# Side-chain changes in a minibinder against aspartate 1-decarboxylase

A surface that mixes an exposed β-strand with arginines, lysines and small nonpolar patches sets a binder a difficult chemical problem: it must satisfy backbone hydrogen bonds and accommodate charged groups while shielding hydrocarbon from water. Here that surface belongs to bacterial aspartate 1-decarboxylase, and the binder has 91 residues. All structures and binding effects are computational predictions, with no experimental measurements behind them.

Target: MLRTLLKAKLRGGRLTGTELHYEGSIAIDRRLMEAADILAGEQVHVLNLSNGSRLITYAIPAPAASGALALRGAAARLGQTGDEVILLTYAQVDDLEARSFRSRVVHLGKHNRLAGKTPKRKA

Starting design: GDGDYVYELIVDEDGDGDDFRVYIKVDDEYDDYYIYIFYNNEYHIFYVERGNITLEQLAEFAEEAYLVNRDEEDLDAFIEDFFDDVERANQ

In silico complex, binder last:
């Protein structure tokens, strides 16, 4: 039997933008996707704490360390820049694996940064 | 995961799944420490800029966090205060 379990949560984030003229997705800073083990195209639930909406979409990578969390397409009607959001992903896990399966909670700082500061650039 | 950790603290007091774990990795690209804290059946992931803290200070934090969790004190508040203090001390 497969169980649907919470895989990852990104908390403390705020939307950085909306773009109506694209198919529904959420653009997510690639560094945040890597921290949460979220693949491009993976299903993402967006809980909007500012307006109470919940939507289901998919992840598209944005530049690493940009802090981007942007709704695109029809999903853009369900939020605005500055809205506080939680992103969730789920996994289907077999009963044998489910007992040892553990979710990840990635804590976001200012500007949706992991460290709370702008990352240093390579030379 | 199975990367190269620069610090590990693993406490499994009875093998009953009430363990506490801290793993720390270095991210050379962003000059950060990755900190993975396992408690309450979840991995909590934090990052901190390497210039703002030493590995020795993080090791002390990990040991104190273990004691807070073991004594059933408010671990979430302890962690939040620690990272707030690091930020304040480094602007």
């Amino acid at each position: 039997m497969l169980r649907t379990l919470l895989k990852a949560k990104l908390r403390g984030g705020r939307l950085t933008g909306t773009e109506l003229h694209y198919e529904g997705s959420i653009a997510i800073d690639r560094r945040l996707m890597e921290a949460a083990d979220i693949l491009a195209g993976e299903q993402v639930h967006v809980l909007n704490l500012s307006n109470g909406s919940r939507l289901i979409t998919y992840a598209i990578p944005a530049p690493a360390a940009s802090g981007a969390l942007a709704l695109r397409g029809a999903a853009a009607r369900l939020g605005q820049t500055g809205d506080e959001v939680i992103l969730l992903t789920y996994a289907q896990v077999d009963d044998l694996e489910a007992r040892s399966f553990r979710s990840r909670v990635v804590h976001l700082g200012k500007h949706n940064r992991l460290a709370g500061k702008t990352p240093k650039r390579k030379a | 995961g199975d990367g190269d950790y620069v610090y590990e603290l693993i406490v499994d007091e009875d093998g009953d799944g009430d363990d506490f774990r801290v793993y720390i990795k270095v991210d050379d690209e962003y000059d950060d420490y990755y900190i993975y804290i396992f408690y309450n059946n979840e991995y909590h992931i934090f990052y901190v800029e390497r210039g703002n803290i030493t590995l020795e200070q993080l090791a002390e934090f990990a040991e104190e966090a273990y004691l807070v969790n073991r004594d059933e004190e408010d671990l979430d508040a302890f962690i939040e205060d620690f990272f707030d203090d690091v930020e304040r001390a480094n602007q």

Each candidate is made from, and compared with, the working design, meaning the best so far. Changes always refer to the binder.

## Y30R+E87A

Binder Tyr30, in a loop, rests against target Arg31, Ala65 and Pro119, while Glu87, in the second helix, forms a salt bridge with target Lys110. The candidate is a far poorer predicted binder and cannot be placed reliably on the target. Adding a positive charge and removing a negative one probably suits this basic surface badly, although the two effects cannot be separated.

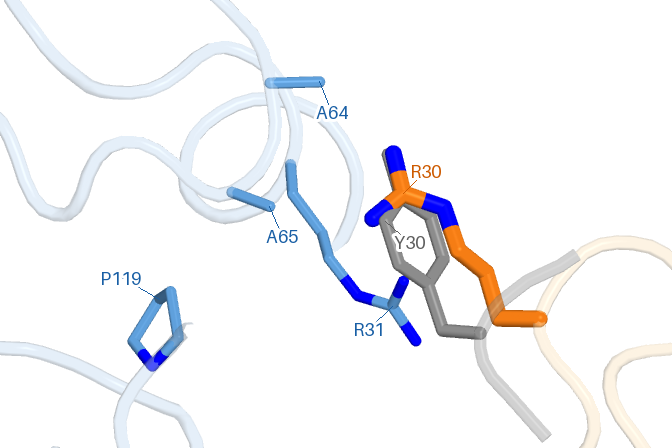
Y30R beside target Arg31, Ala64, Ala65 and Pro119, with the old side chain gray, the new one orange and target residues blue. Dashes in these pictures mark polar contacts in a single prediction; a bond that most other predictions lack is treated as absent in the text.

## Y43M+E49P

Both positions lie on the binder's fourth strand. Tyr43 contacts target Arg102 and pairs its backbone with Ser103 and Val105; Glu49 forms a salt bridge with target Lys117. Predicted binding is essentially unchanged, and the starting design stays. Met43 preserves the pairing and leans on target Arg104, while Pro49 meets Leu114 and Ala115. Gains and losses may cancel.

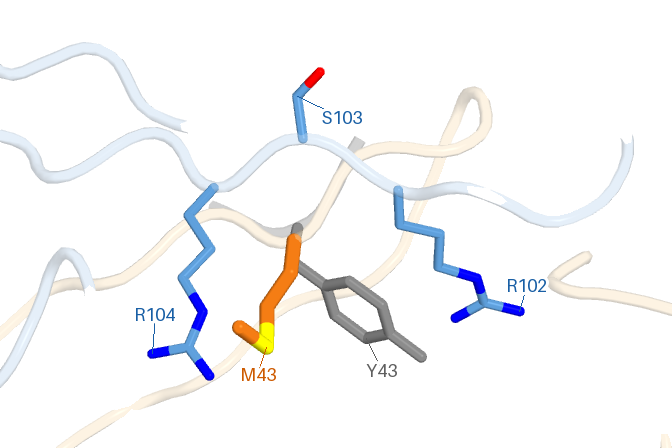
Y43M with target Arg102, Ser103 and Arg104.

## F46T

Phe46, on the same strand, lies against target His107. Threonine here gives a poorer predicted binder. No dependable binding arrangement emerges, suggesting that the aromatic ring supports the interface or the binder's fold in a way a small polar side chain cannot.

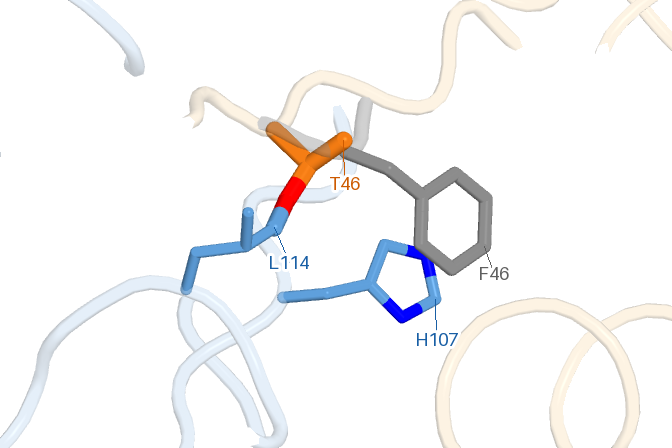
F46T near target His107 and Leu114.

## E42D

Glu42, early in the fourth strand, hydrogen-bonds to target Ser103. Shortening it makes a poorer predicted binder. Asp42 keeps that bond, but the binder loses contacts elsewhere, with target Arg102, Pro119 and Lys122. Reaching the serine with a shorter side chain may strain the surrounding fit.

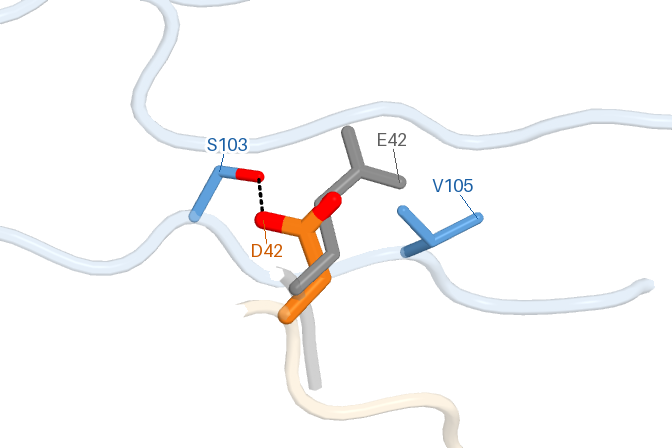
E42D with target Ser103 and Val105.

## Y30L

This candidate replaces only Tyr30, the loop residue touching target Arg31, Ala65 and Pro119. It is a poorer predicted binder. The binder shifts, and Leu30 reaches only Arg31, so a broad ring seems to cover this patch better than a branched aliphatic group.

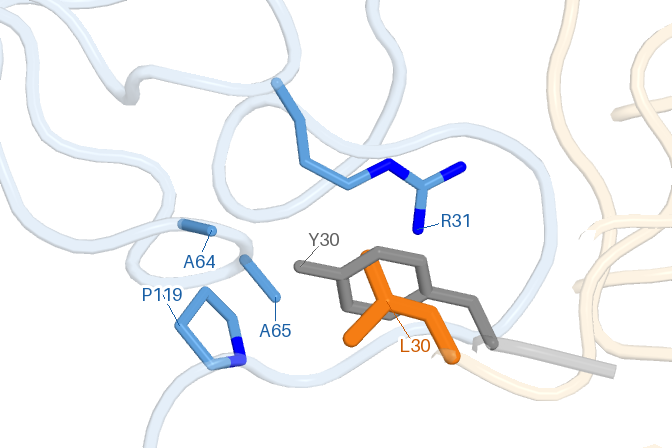
Y30L among target Arg31, Ala64, Ala65 and Pro119.

## Y47A

Tyr47, on the fourth strand, contacts target Arg31, Ala35 and Leu114. Trimming it to alanine yields a better predicted binder, which becomes the working design. Ala47 still touches Leu114 and now makes backbone hydrogen bonds with target Ala115 and Lys117. Removing the ring probably lets the main chains approach, outweighing the lost salt bridges from binder Glu29 to target Lys122 and from Glu49 to Lys117.

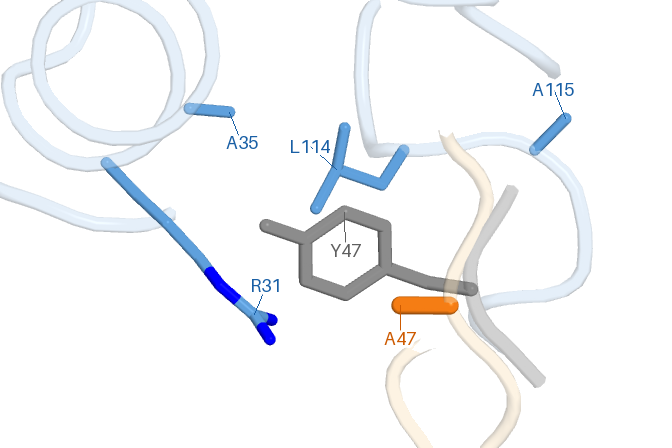
Y47A with target Arg31, Ala35, Leu114 and Ala115.

## D27P

Asp27, on the binder's second strand, forms a salt bridge with target Arg31. With proline, the candidate is a poorer predicted binder. Pro27 has no persistent target contact. The missing charge is a likely cause, though proline also lacks an amide hydrogen and may disturb the binder's sheet.

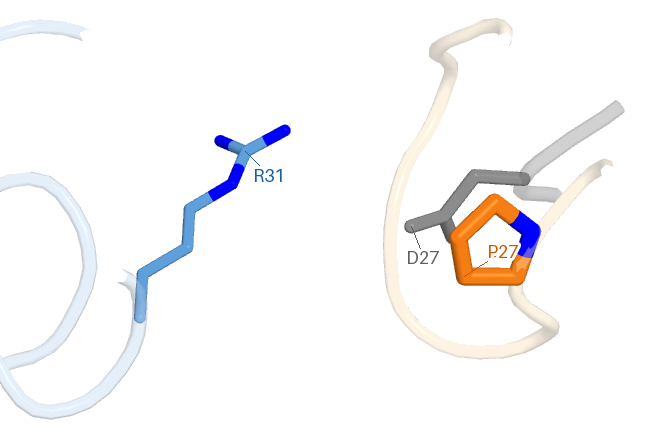
D27P beside target Arg31.

## Y43M+D76S

Tyr43 lies against target Arg102 and pairs with Ser103 and Val105, whereas Asp76, in the second helix, has no lasting target contact. Together the changes give a better predicted binder, and both are carried forward.

The binder repositions. Met43 retains the pairing and contacts target Arg104, and Ser76 touches target Arg11. Binder Asn41 gains backbone pairing with Ser103 and Ile79 meets His107, while the Glu42 hydrogen bond and the Phe46 contact drop out. Longer strand pairing and a closer helix may explain the gain, but neither change is tested alone.

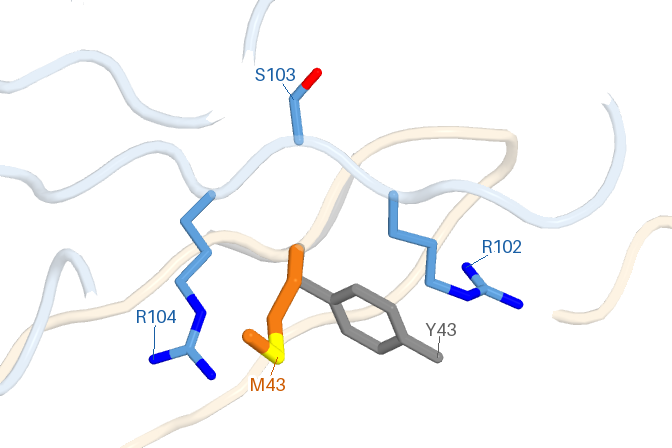
Y43M with target Arg102, Ser103 and Arg104.

## E80D

Glu80, in the second helix, forms a salt bridge with target Arg11. Aspartate makes this a better predicted binder and the new working design. The salt bridge persists, so the contacts do not explain the gain; a shorter side chain may sacrifice less flexibility on binding.

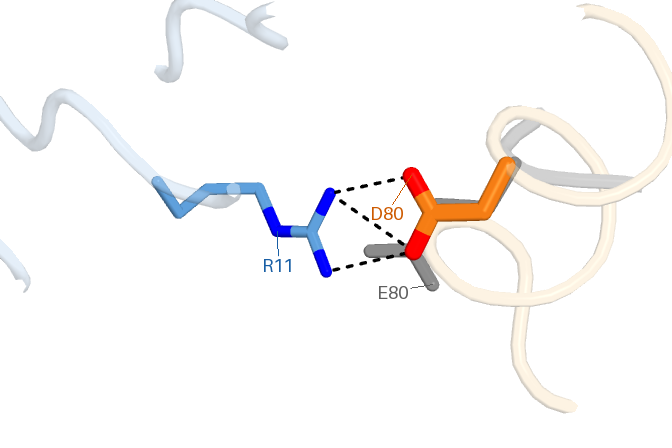
E80D beside target Arg11.

## N41F

Asn41, in the loop before the fourth strand, pairs through its backbone with target Ser103. Phenylalanine leaves predicted binding about the same and is not adopted. Phe41 makes the same main-chain bond, which evidently does not require the asparagine side chain.

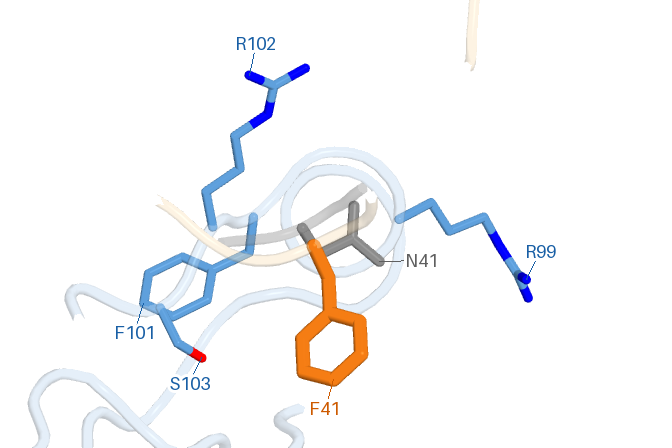
N41F near target Arg99, Phe101, Arg102 and Ser103.

## F20I+A59K

Neither Phe20, on the second strand, nor Ala59, in the first helix, maintains contact with the target. The result is a poorer predicted binder. The replacements also stay clear of the target, so contacts offer no explanation. Altered packing within the binder or the added positive charge could be responsible.

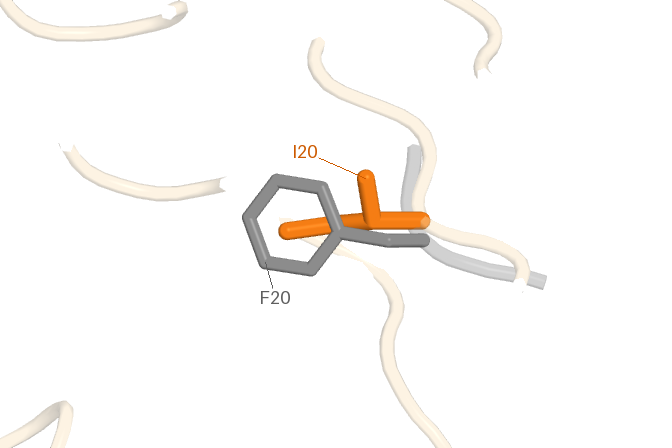
F20I, with no target residue close enough to draw.

## V48L+E49P

Late in the fourth strand, Val48 grazes target Leu114 and Ala115, and Glu49 rests on Lys117. This pair produces a poorer predicted binder. Leu48 remains marginal, and Pro49 touches Ala115 instead of Lys117. Proline was tolerated alongside Y43M before Ala47 was introduced, so the cost may stem from leucine or from the altered backbone setting.

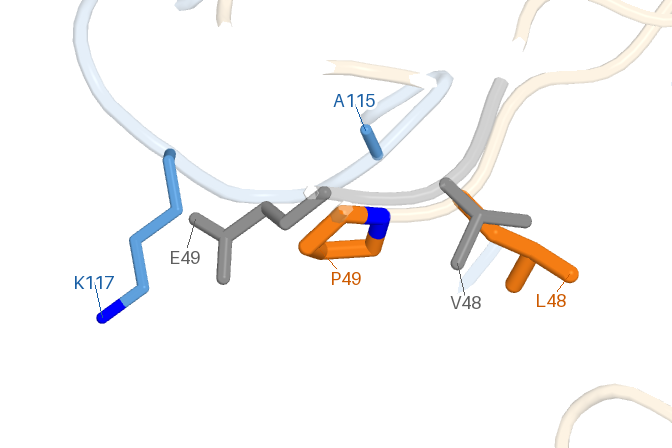
V48L+E49P near target Ala115 and Lys117.

## E49M

Glu49, lying against target Lys117, is now replaced alone. Methionine gives a poorer predicted binder. It keeps the lysine contact, and binder Asp19 gains a salt bridge to target Arg102, but backbone bonds from Asn41 to target Ser103 and from Ala47 to Leu114 disappear. Loosened pairing at both ends of the strand plausibly accounts for the decline.

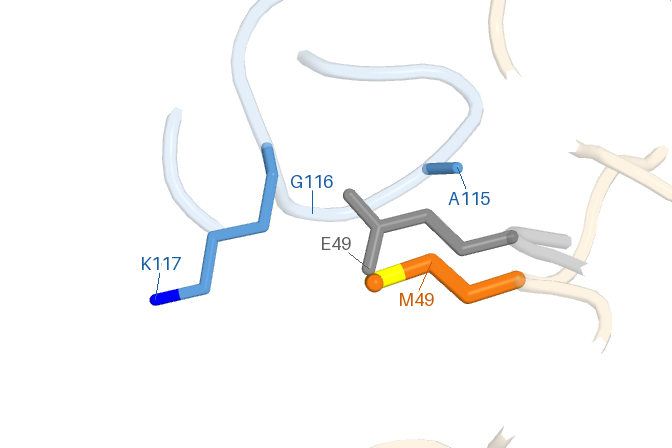
E49M with target Ala115, Gly116 and Lys117.

## N40E

Asn40, a loop residue, only brushes target Arg102. The candidate is a comparable predicted binder, and the working design stands. Glu40 makes a backbone-mediated hydrogen bond with Arg102 but no salt bridge, so its charge seems to go unused.

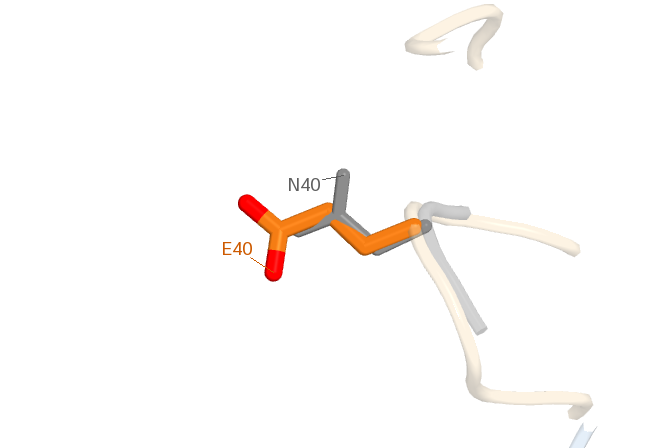
N40E, with no target residue near enough to show.

## A77Q+F83I

In the second helix, Ala77 has no regular target partner, while Phe83 covers target His107 and Gly109. The combination is a poorer predicted binder. Gln77 finds no partner, and Ile83 reaches only His107. Binder Ile79, Asp80 and Glu87 lose contacts with target His107, Arg11 and Lys110, respectively, suggesting a less well seated helix.

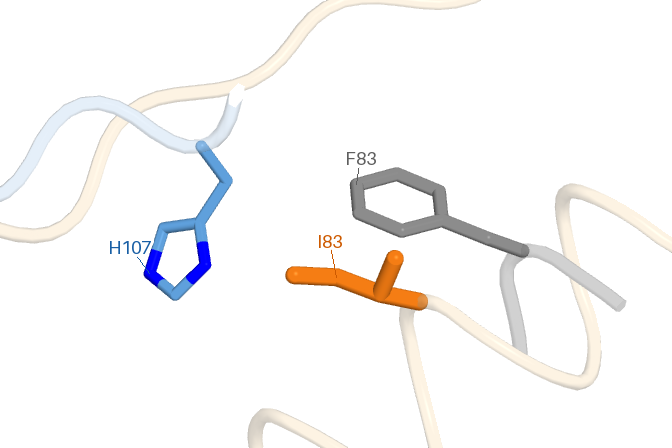
F83I beside target His107, with the old binder superimposed on the new pose.

## F83I

Here Phe83, over target His107 and Gly109, changes by itself. This too is a poorer predicted binder, so F83I is sufficient for a decline. Ile83 again misses Gly109, and binder Glu87 loses target Lys110, despite salt bridges gained with Lys117 and Lys120. The flat ring probably seats the helix better than β-branched isoleucine.

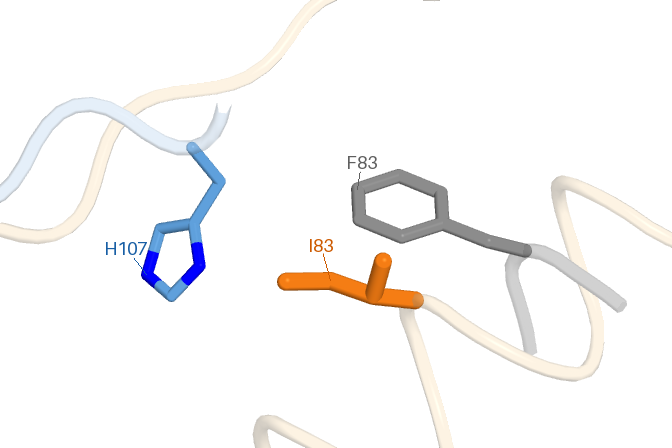
F83I and target His107, with the old binder overlaid on the new pose.

## Sequence and interface

The best design overall carries Y43M+Y47A+D76S+E80D. It is a far better predicted binder than the start, and its interface is modelled with confidence.

Final design: GDGDYVYELIVDEDGDGDDFRVYIKVDDEYDDYYIYIFYNNEMHIFAVERGNITLEQLAEFAEEAYLVNRDEEDLSAFIDDFFDDVERANQ

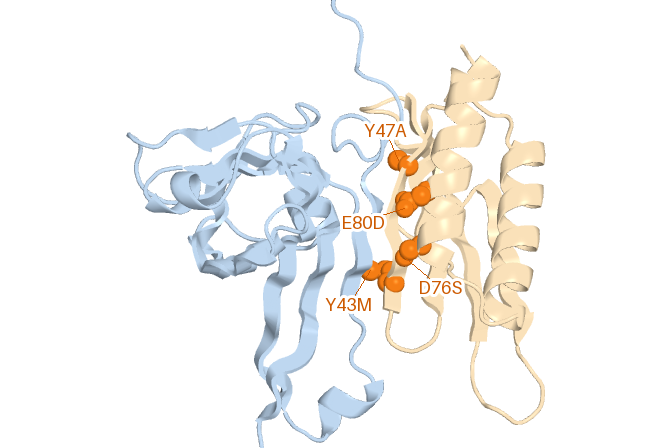
The whole final complex, with the target pale blue, the binder pale orange and side chains differing from the start as orange spheres.

## What the target asks of a binder

The predictions favor a backbone-paired core: binder positions 41, 43 and 45 against target Ser103, Val105 and His107, continuing with position 47 against Leu114. Position 47 does better small, and 41 accepts asparagine or phenylalanine. Met43 fits beside target Arg104, though its individual benefit is unproven, and Ile45 supplies nonpolar contact with Ala35, Arg104 and Val106.

Around this core, the models prefer aromatic rings at binder position 30, over target Arg31 and Ala65, and at 46 and 83, beside His107. Acidic residues meet the target's positive charges: Asp27 and Asp32 at Arg31, Asp80 at Arg11, Glu87 at Lys110 and Glu49 near Lys117. Length matters as well, with aspartate favored at 80 and glutamate at 42 in the settings tested.

The predictions argue against replacing those rings with smaller side chains, restoring tyrosine at 47, placing proline at 27 or methionine at 49, and trading backbone pairing for peripheral salt bridges.